# Substitutions in a nanobody against a Sel1 repeat family protein

Target, a Sel1 repeat family protein from Gammaproteobacteria: MSIKTVSKFAALTLLFSSQAMIGTNAIAAPSEAVISQYNLAAEGDEDKVEVVYEQLNQQIKSKGVDALSMVYLGSTQTLMGRDAFMPWNKMKYTEQGLVMISKGLSLLGTDSIDHQEYRQGLPESILAKAIAASTFTSLPDMFNHFERGYDIYLELLADESFSTQSYDATSWIYIYAIKASLRAGDVNQANQWLSEMQAENAQHPMTLQAEALINRAG

Starting binder, a 123-residue nanobody: EVQLVESGGGLVQPGGSLRLSCAASGFTVSKSPISWVRQAPGKGLEWIGRIRDSGSLKYNPSLKSLVTISRDNSKNTLYLQMNSLRAEDTATYYCARRVKEGSFGDWDSDYYWGQGTTVTVSS

The predicted pose of the binder on its target:
Amino acid sequence: MSIKTVSKFAALTLLFSSQAMIGTNAIAAPSEAVISQYNLAAEGDEDKVEVVYEQLNQQIKSKGVDALSMVYLGSTQTLMGRDAFMPWNKMKYTEQGLVMISKGLSLLGTDSIDHQEYRQGLPESILAKAIAASTFTSLPDMFNHFERGYDIYLELLADESFSTQSYDATSWIYIYAIKASLRAGDVNQANQWLSEMQAENAQHPMTLQAEALINRAG
Amino acid sequence: EVQLVESGGGLVQPGGSLRLSCAASGFTVSKSPISWVRQAPGKGLEWIGRIRDSGSLKYNPSLKSLVTISRDNSKNTLYLQMNSLRAEDTATYYCARRVKEGSFGDWDSDYYWGQGTTVTVSS
């Protein structure tokens, strides 16, 4: 569908995406409802993948881009790659998703987490990094993103801002980080992160899950 | 043991219609996404479409006007209705089911395949 605008005065900046800059002014982040559907999609509900993809695209169209929405959209595209039947579609969707996540990460500012909104009990920048890292470290080696994702975990979990967050909100991040460390063959890092989880709450279900993960790997 | 058995293939004239069946055993068709796929002689695989456990349908856009996928849960059977058949629809038709149910890290699951049923469109 082509847009041949009928000019009625004021179409002076038609050639650049200055109209697309509307999104830079909005607090356009995915709602908790959209994130809940994403979580179901990530756990294997393929119908939710398409629902989340459409919701995030519509939100970005109407409210503009933000780092967290782009990371979730890109991660959702990698789930479309997970679910696609034909190899070329699996590759296409996954590569598009990785580009989108990278763009979302490049939008993260240096703002103090004190000024950020929270989603899933985490500052948006922490959640964006966690979703990006979990996506990057969950893909096959042919996509060459594992080390990038693992480096994000190493940096994220070492940052003081991460340690001040509620353990209920960070415990799932530790799980994925430990899975990544085991895939990397970095047993010392896996044990260090387990120790941090135990220090927070040794009886927490996620702490027990991490123990089981490490024991099965040994 | 998971098994998929396609049937209903045969010779049909151009412009004709045909309904293929995929009888499943070892699993419940309403609990797994299942695809129809075809392979013309000497050609690669072509995905036709799939039905989700929820009943949600998705089709290859280039074939969408020619086919309809449906399911009868009481018979544990999937169907592919094809209309206005042409010579280029001559192929072996398969149904396929993912071995693993998707999770975040199950990007490259294998498939269970049926043996296929052959459709020949010829005058």

The site is mostly helical. Target Phe85 projects from a loop into a cluster of binder residues: Ser35, Val37, Trp47, Ala96, Tyr111 and Trp113. From the binder's CDR3, Phe104 lies against target Ala42, Leu79 and Tyr176, and Trp107 against target Lys90, Pro140 and Phe143. Binder Arg52 and Arg98 meet an acidic stretch of the target, Asp45 to Asp47.

Residues are numbered sequentially along each chain, without an antibody scheme. All structures and changes in binding described here are computed, not measured. Each trial modifies the template, the best design up to that point.

## Trial 1: Y111G

Y111G removes a CDR3 ring that rests against target Phe85. In terms of predicted binding, it makes the binder far inferior to the template. No reliable pose emerges, possibly because glycine leaves one side of Phe85 uncovered.

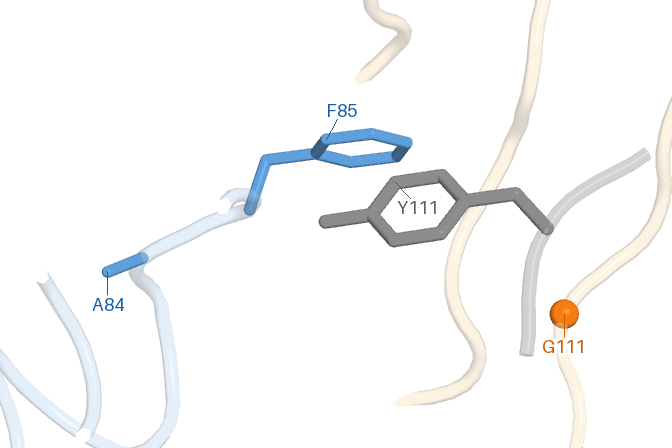
Y111G beside target Ala84 and Phe85, with the old side chain gray, the new residue orange and target residues blue. Only one of the repeated predictions is pictured each time, with dashes for its possible hydrogen bonds; the text goes by what most predictions agree on, which may be fewer bonds.

## Trial 2: S54D

Binder Ser54, in CDR2, hydrogen-bonds to target Asp47. Think of S54D as a large downgrade to predicted binding. The variant cannot be placed with confidence, but exchanging a hydrogen-bond donor for a carboxylate probably sets up repulsion with Asp47.

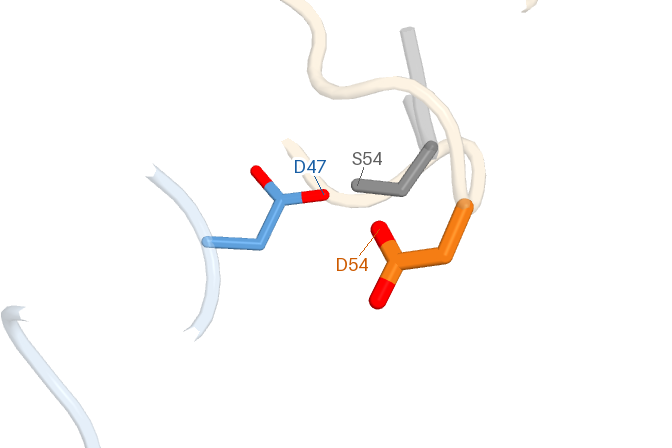
S54D beside target Asp47.

## Trial 3: S54Q

S54Q replaces the same partner of target Asp47 with a longer, neutral side chain. Afterward, the binder is predicted to hold the target about as tightly as the template does. Gln54 only grazes Asp47, and binder Phe104 loses contact with target Ser138. The hydrogen bond thus seems dispensable, pointing to charge as the trouble with aspartate. The template keeps serine.

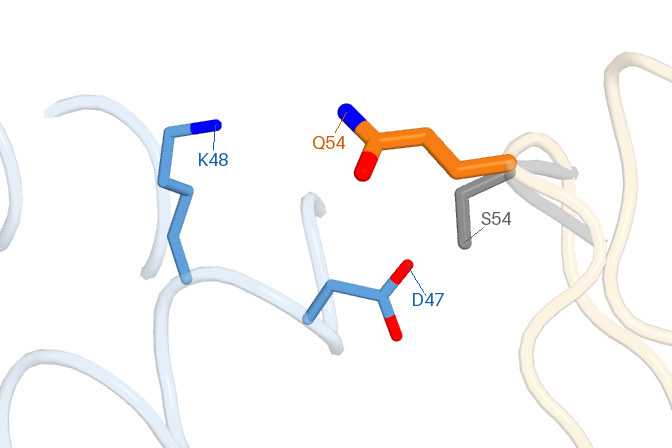
S54Q near target Asp47 and Lys48, with the old binder laid onto the new pose.

## Trial 4: S56H

Binder Ser56, also in CDR2, makes marginal contact with target Asp47. The binder with S56H is predicted to underperform the template. Its pose is uncertain, so crowding by the imidazole ring is only a conjecture.

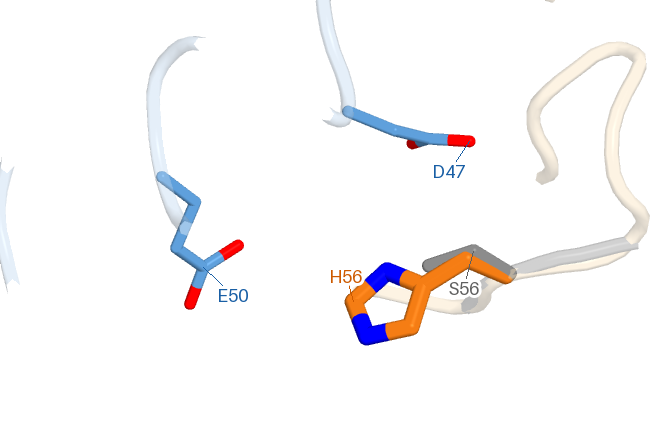
S56H near target Asp47 and Glu50, with the variant laid onto the earlier design's pose.

## Trial 5: S35T, S56I and G105L

Binder Ser35, in CDR1, lies against target Phe85, while Ser56 and CDR3 Gly105 brush target Asp47 and Ser138, respectively. Together, S35T, S56I and G105L make the binder inferior to the template in modelled binding. Each adds bulk, but there is no dependable structure, and none can be singled out.

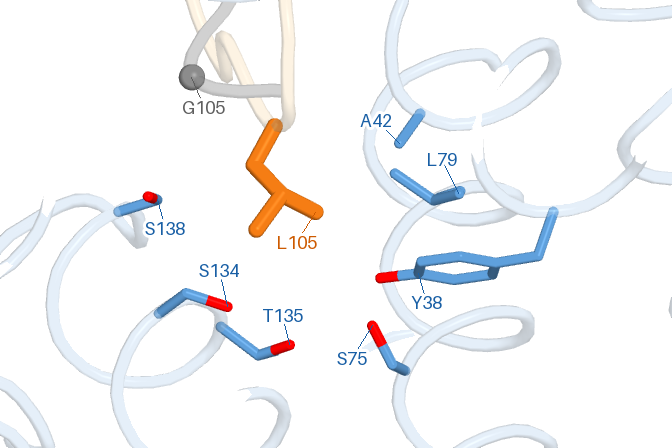
G105L among target Ala42, Leu79, Ser134, Thr135 and Ser138.

## Trial 6: S56V

S56V puts a branched, nonpolar side chain where serine skims target Asp47. It amounts to a downgrade in predicted binding and yields no trustworthy pose. With histidine and the isoleucine-containing variant also faring worse, the position appears to prefer a small polar residue.

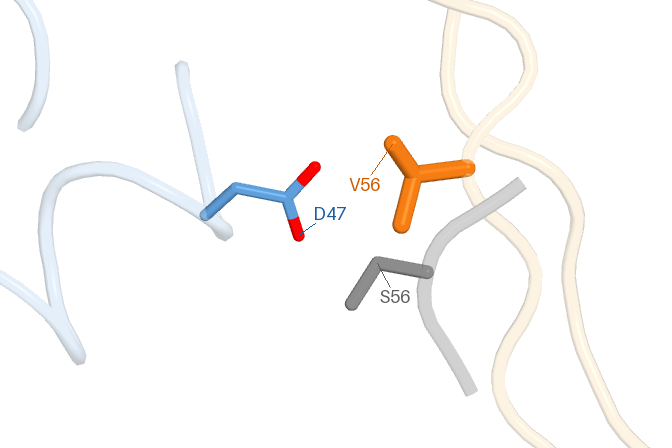
S56V beside target Asp47.

## Trial 7: Y111F

Y111F keeps the ring that meets target Phe85 and removes only its hydroxyl. After this substitution, the binder is expected to hold the target much more loosely than the template does. No convincing pose is found. A ring alone is apparently insufficient, although the template's contacts do not explain why the hydroxyl matters.

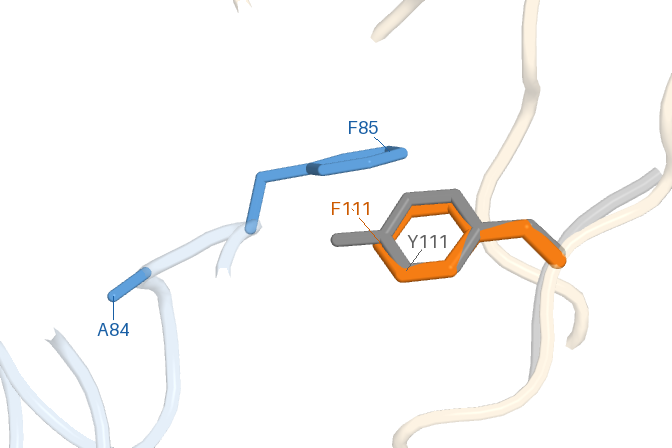
Y111F beside target Ala84 and Phe85.

## Trial 8: S103G

Binder Ser103, in CDR3, hydrogen-bonds through its backbone to target Arg82. The binder with S103G is predicted to outbind the template and takes its place.

Gly103 keeps the bond, and binder Gly102 adds its own backbone bond to Arg82, while binder Arg52 loses its packing against target Asp47. Glycine's flexibility may let the loop turn more of its backbone toward Arg82.

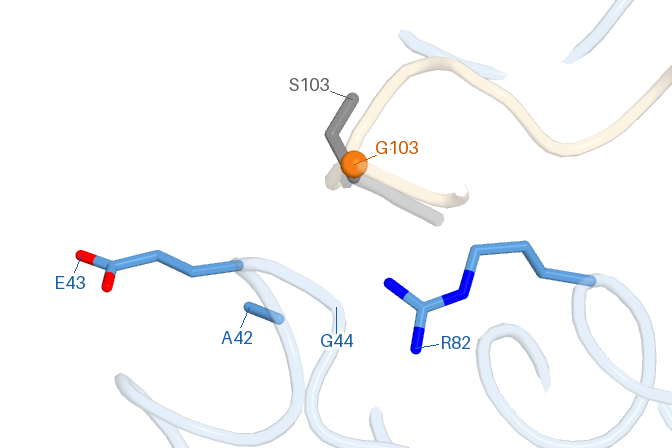
S103G with target Ala42, Glu43, Gly44 and Arg82.

## Trial 9: G105L

G105L, now alone, enlarges the CDR3 glycine that brushes target Ser138. For computed binding, it makes the binder far inferior to the template. Leu105 only grazes target Ala42, Leu79, Ser138 and their neighbors, and the backbone bonds from binder Gly102 to target Arg82 and from binder Trp107 to target Lys90 disappear. Leucine probably distorts the loop by crowding the surface that binder Phe104 occupies.

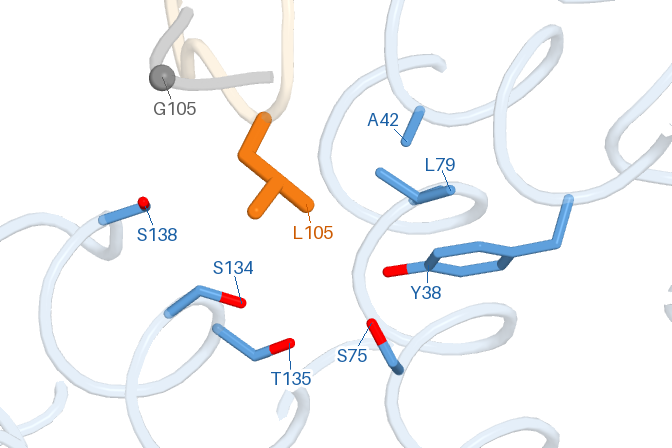
G105L with target Tyr38, Ala42, Leu79, Thr135 and Ser138.

## Trial 10: R98H, G102I and D108V

In the template's CDR3, Arg98 forms salt bridges with target Glu46 and Asp83, Gly102 bonds to target Arg82, and Asp108 just reaches target Pro140. Think of R98H, G102I and D108V together as a large predicted downgrade.

His98 loses the bridges, Ile102 trades the backbone bond for packing against target Glu43, and Val108 finds no stable partner. Binder Arg50 also loses a bridge to target Asp47. The lost charge pairs likely outweigh new CDR3 contacts with target Tyr38 and Ala42, though no substitution is isolated.

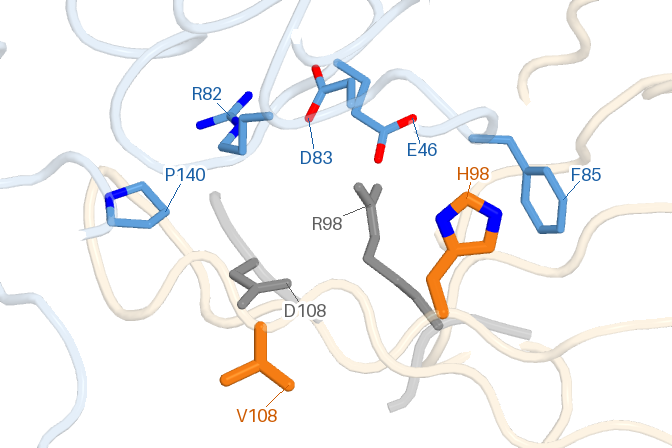
R98H and D108V with target Glu46, Asp83, Phe85 and Pro140.

## Trial 11: A96I, G102R and D106W

Binder Ala96 touches target Phe85, while Gly102 bonds to target Arg82 and Asp106 grazes it. After A96I, G102R and D106W, all in CDR3, the modelled hold on the target is much looser than the template's. The pose is unresolved. Crowding at Phe85 and added positive charge near Arg82 are both plausible causes.

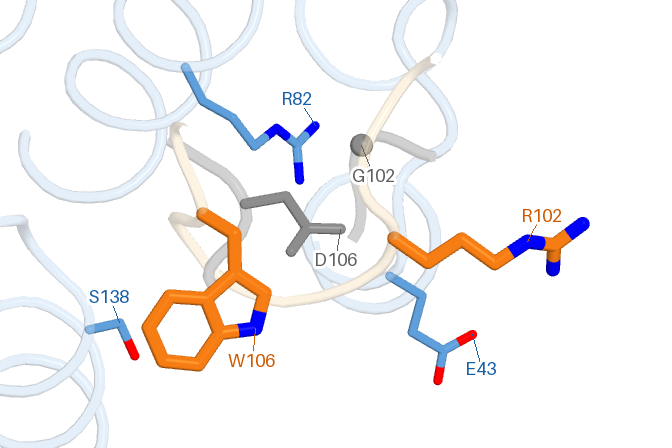
G102R and D106W near target Glu43, Arg82 and Ser138.

## Trial 12: R52S, G102P and D106N

Binder Arg52, in CDR2, pairs with target Asp45 and Asp47 and bonds to the backbone of target Gly44; binder Gly102 and Asp106 face target Arg82. The binder with R52S, G102P and D106N roughly matches the template in predicted binding and is not carried forward.

Ser52 hydrogen-bonds to Asp47, Pro102 rests on Gly44, and Asn106 still grazes Arg82. Binder Trp107 loses target Lys90 and its bond to target Thr94 but gains target Thr78, and binder Pro33 settles against target Glu46. New packing may offset the lost polar contacts.

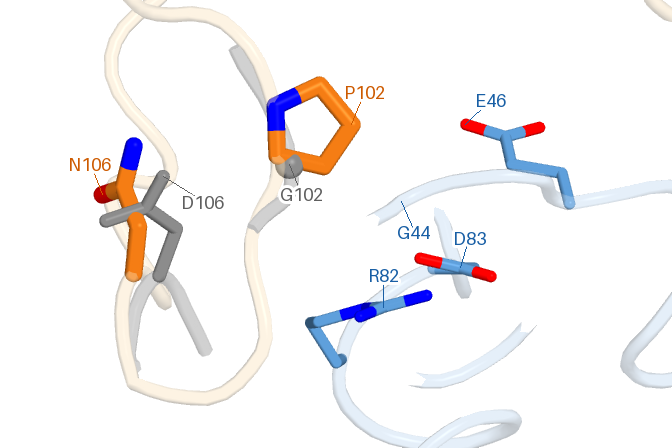
G102P and D106N with target Gly44, Glu46, Arg82 and Asp83.

## Trial 13: P33V, R50K and D108L

Binder Pro33, in CDR1, skims target Glu46; Arg50, in CDR2, pairs with target Glu46 and Asp47; and Asp108 skims target Pro140. In predicted binding, P33V, R50K and D108L make the binder superior to the template, and all three are carried forward.

Val33 now packs against Glu46, and Leu108 against Pro140. Lys50 keeps the Glu46 bridge and bonds to the backbone of target Asp83, while binder Arg52 leaves target Gly44 and gains a bridge to target Glu50. Closer nonpolar packing and rearranged charge pairs may both contribute.

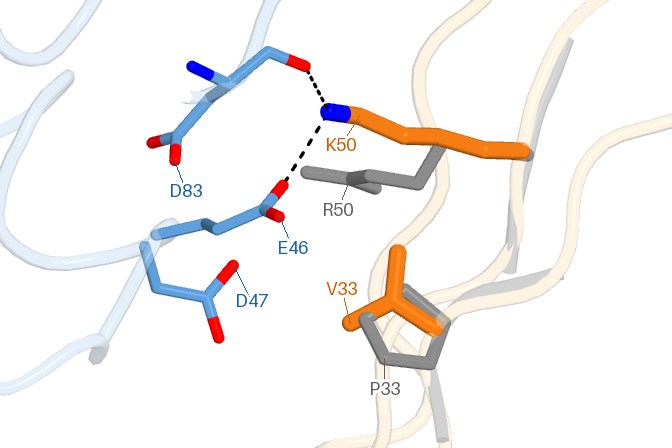
R50K and P33V with target Glu46, Asp47 and Asp83.

## Trial 14: S35Y

S35Y places a large ring where serine adjoins target Phe85. It is a severe downgrade to computed binding. Tyr35 still touches Phe85 and bonds to the backbone of target Asp83, but binder Ala96 loses Phe85 and binder Val33 loses target Glu46. The ring probably wedges its neighbors away from the target.

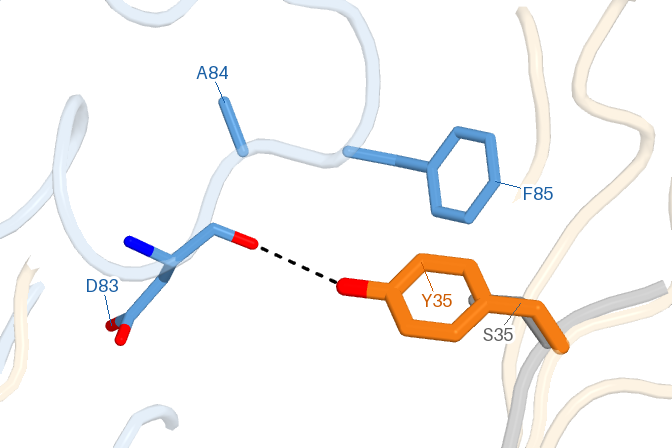
S35Y beside target Asp83, Ala84 and Phe85.

## Trial 15: K50R, K100R and L108D

Binder Lys50 engages target Glu46 and Asp83, Leu108 covers target Pro140, and CDR3 Lys100 has no lasting target contact. After K50R, K100R and L108D, the binder is predicted to hold on more loosely than the template does.

Arg50 pairs with target Glu46 and Asp47 but lacks the Asp83 bond, and neither Arg100 nor Asp108 engages steadily. Binder Val33 loses Glu46, and binder Arg52 loses target Glu50. The two reversions seem to undo the arrangement gained in trial 13.

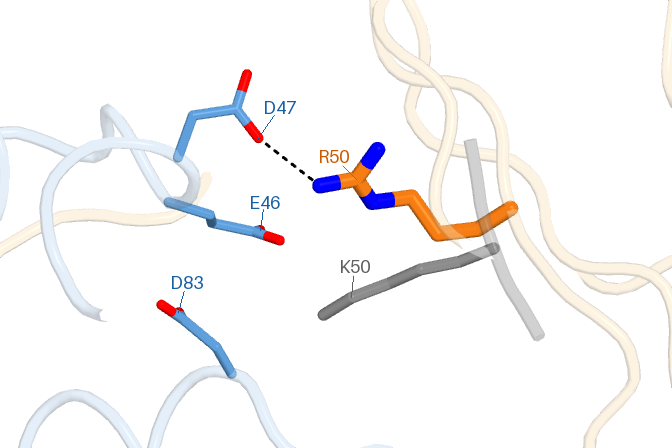
K50R with target Glu46, Asp47 and Asp83.

## Trial 16: K50R

K50R alone replaces the lysine that links target Glu46 and the backbone of target Asp83. This binder is predicted to underperform the template by a wide margin.

Arg50 again pairs with Glu46 and target Asp47, and the same binder Val33 and Arg52 contacts vanish, along with the bridge from binder Arg98 to Asp83. Lysine's compact charged tip likely fits this network better than a broad guanidinium group. Why trial 15 suffers less is not settled by the contacts.

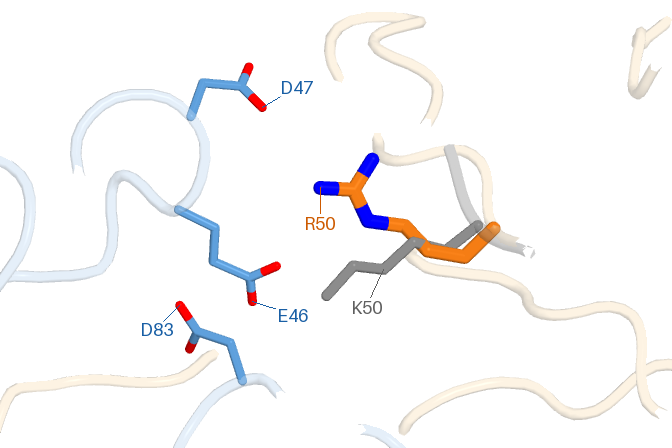
K50R beside target Glu46, Asp47 and Asp83.

## Trial 17: R52S, K100R and S109E

Binder Arg52 now pairs with target Glu46, Asp47 and Glu50, whereas CDR3 Lys100 and Ser109 have no regular target partner. For predicted binding, R52S, K100R and S109E make the binder far inferior to the template.

Ser52 offers only a hydrogen bond to Asp47, and Glu109 stays unengaged. Arg100 reaches target Glu46 and Asp83 but sits near the like charge of target Arg82, and binder Lys50 loses its Asp83 bond. Because R52S is tolerated in trial 12, the penalty probably depends on the accompanying substitutions or the changed template.

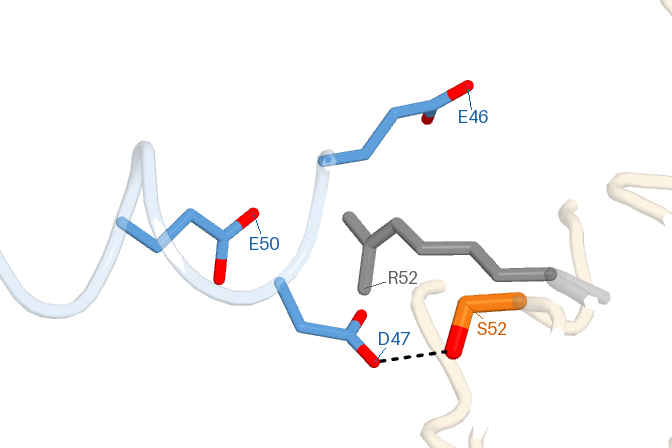
R52S with target Glu46, Asp47 and Glu50.

## The final design

The best design is that of trial 13, carrying P33V, R50K, S103G and D108L. Its predicted binding is far better than the starting design's, and its interface is modelled with moderate confidence.

Final sequence: EVQLVESGGGLVQPGGSLRLSCAASGFTVSKSVISWVRQAPGKGLEWIGKIRDSGSLKYNPSLKSLVTISRDNSKNTLYLQMNSLRAEDTATYYCARRVKEGGFGDWLSDYYWGQGTTVTVSS

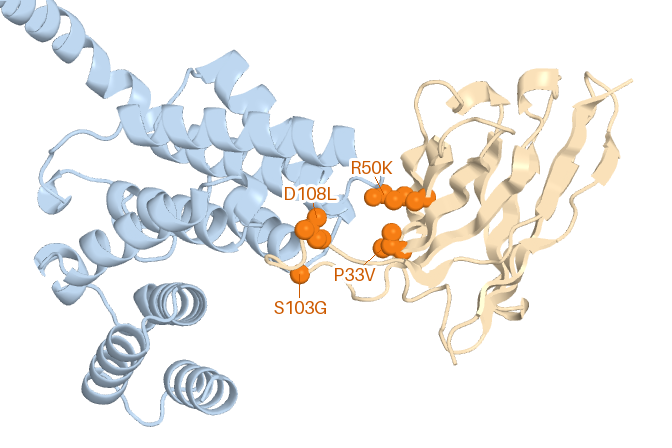
The final complex, with the target pale blue, the binder pale orange and the side chains that differ from the start as orange spheres.

## What the target wants from a binder

The predictions favor a close enclosure of target Phe85 by binder Val37, Trp47, Ala96 and Trp113, with a small serine at 35 and tyrosine at 111, where even phenylalanine falls well short.

In CDR3, Phe104 and Trp107 supply broad aromatic packing, though neither is varied. Glycine is favored at binder positions 103 and 105, probably helping the backbone reach target Arg82. Nonpolar Val33 and Leu108 add packing against target Glu46 and Pro140, but their separate effects are untested.

Opposite target Glu46, Asp47, Glu50 and Asp83, the predictions favor positive side chains: specifically lysine at binder position 50 and, on less direct evidence, arginine at 52 and 98. They disfavor negative charge at binder position 54, larger or nonpolar residues at 56, and bulk at 35 or 105.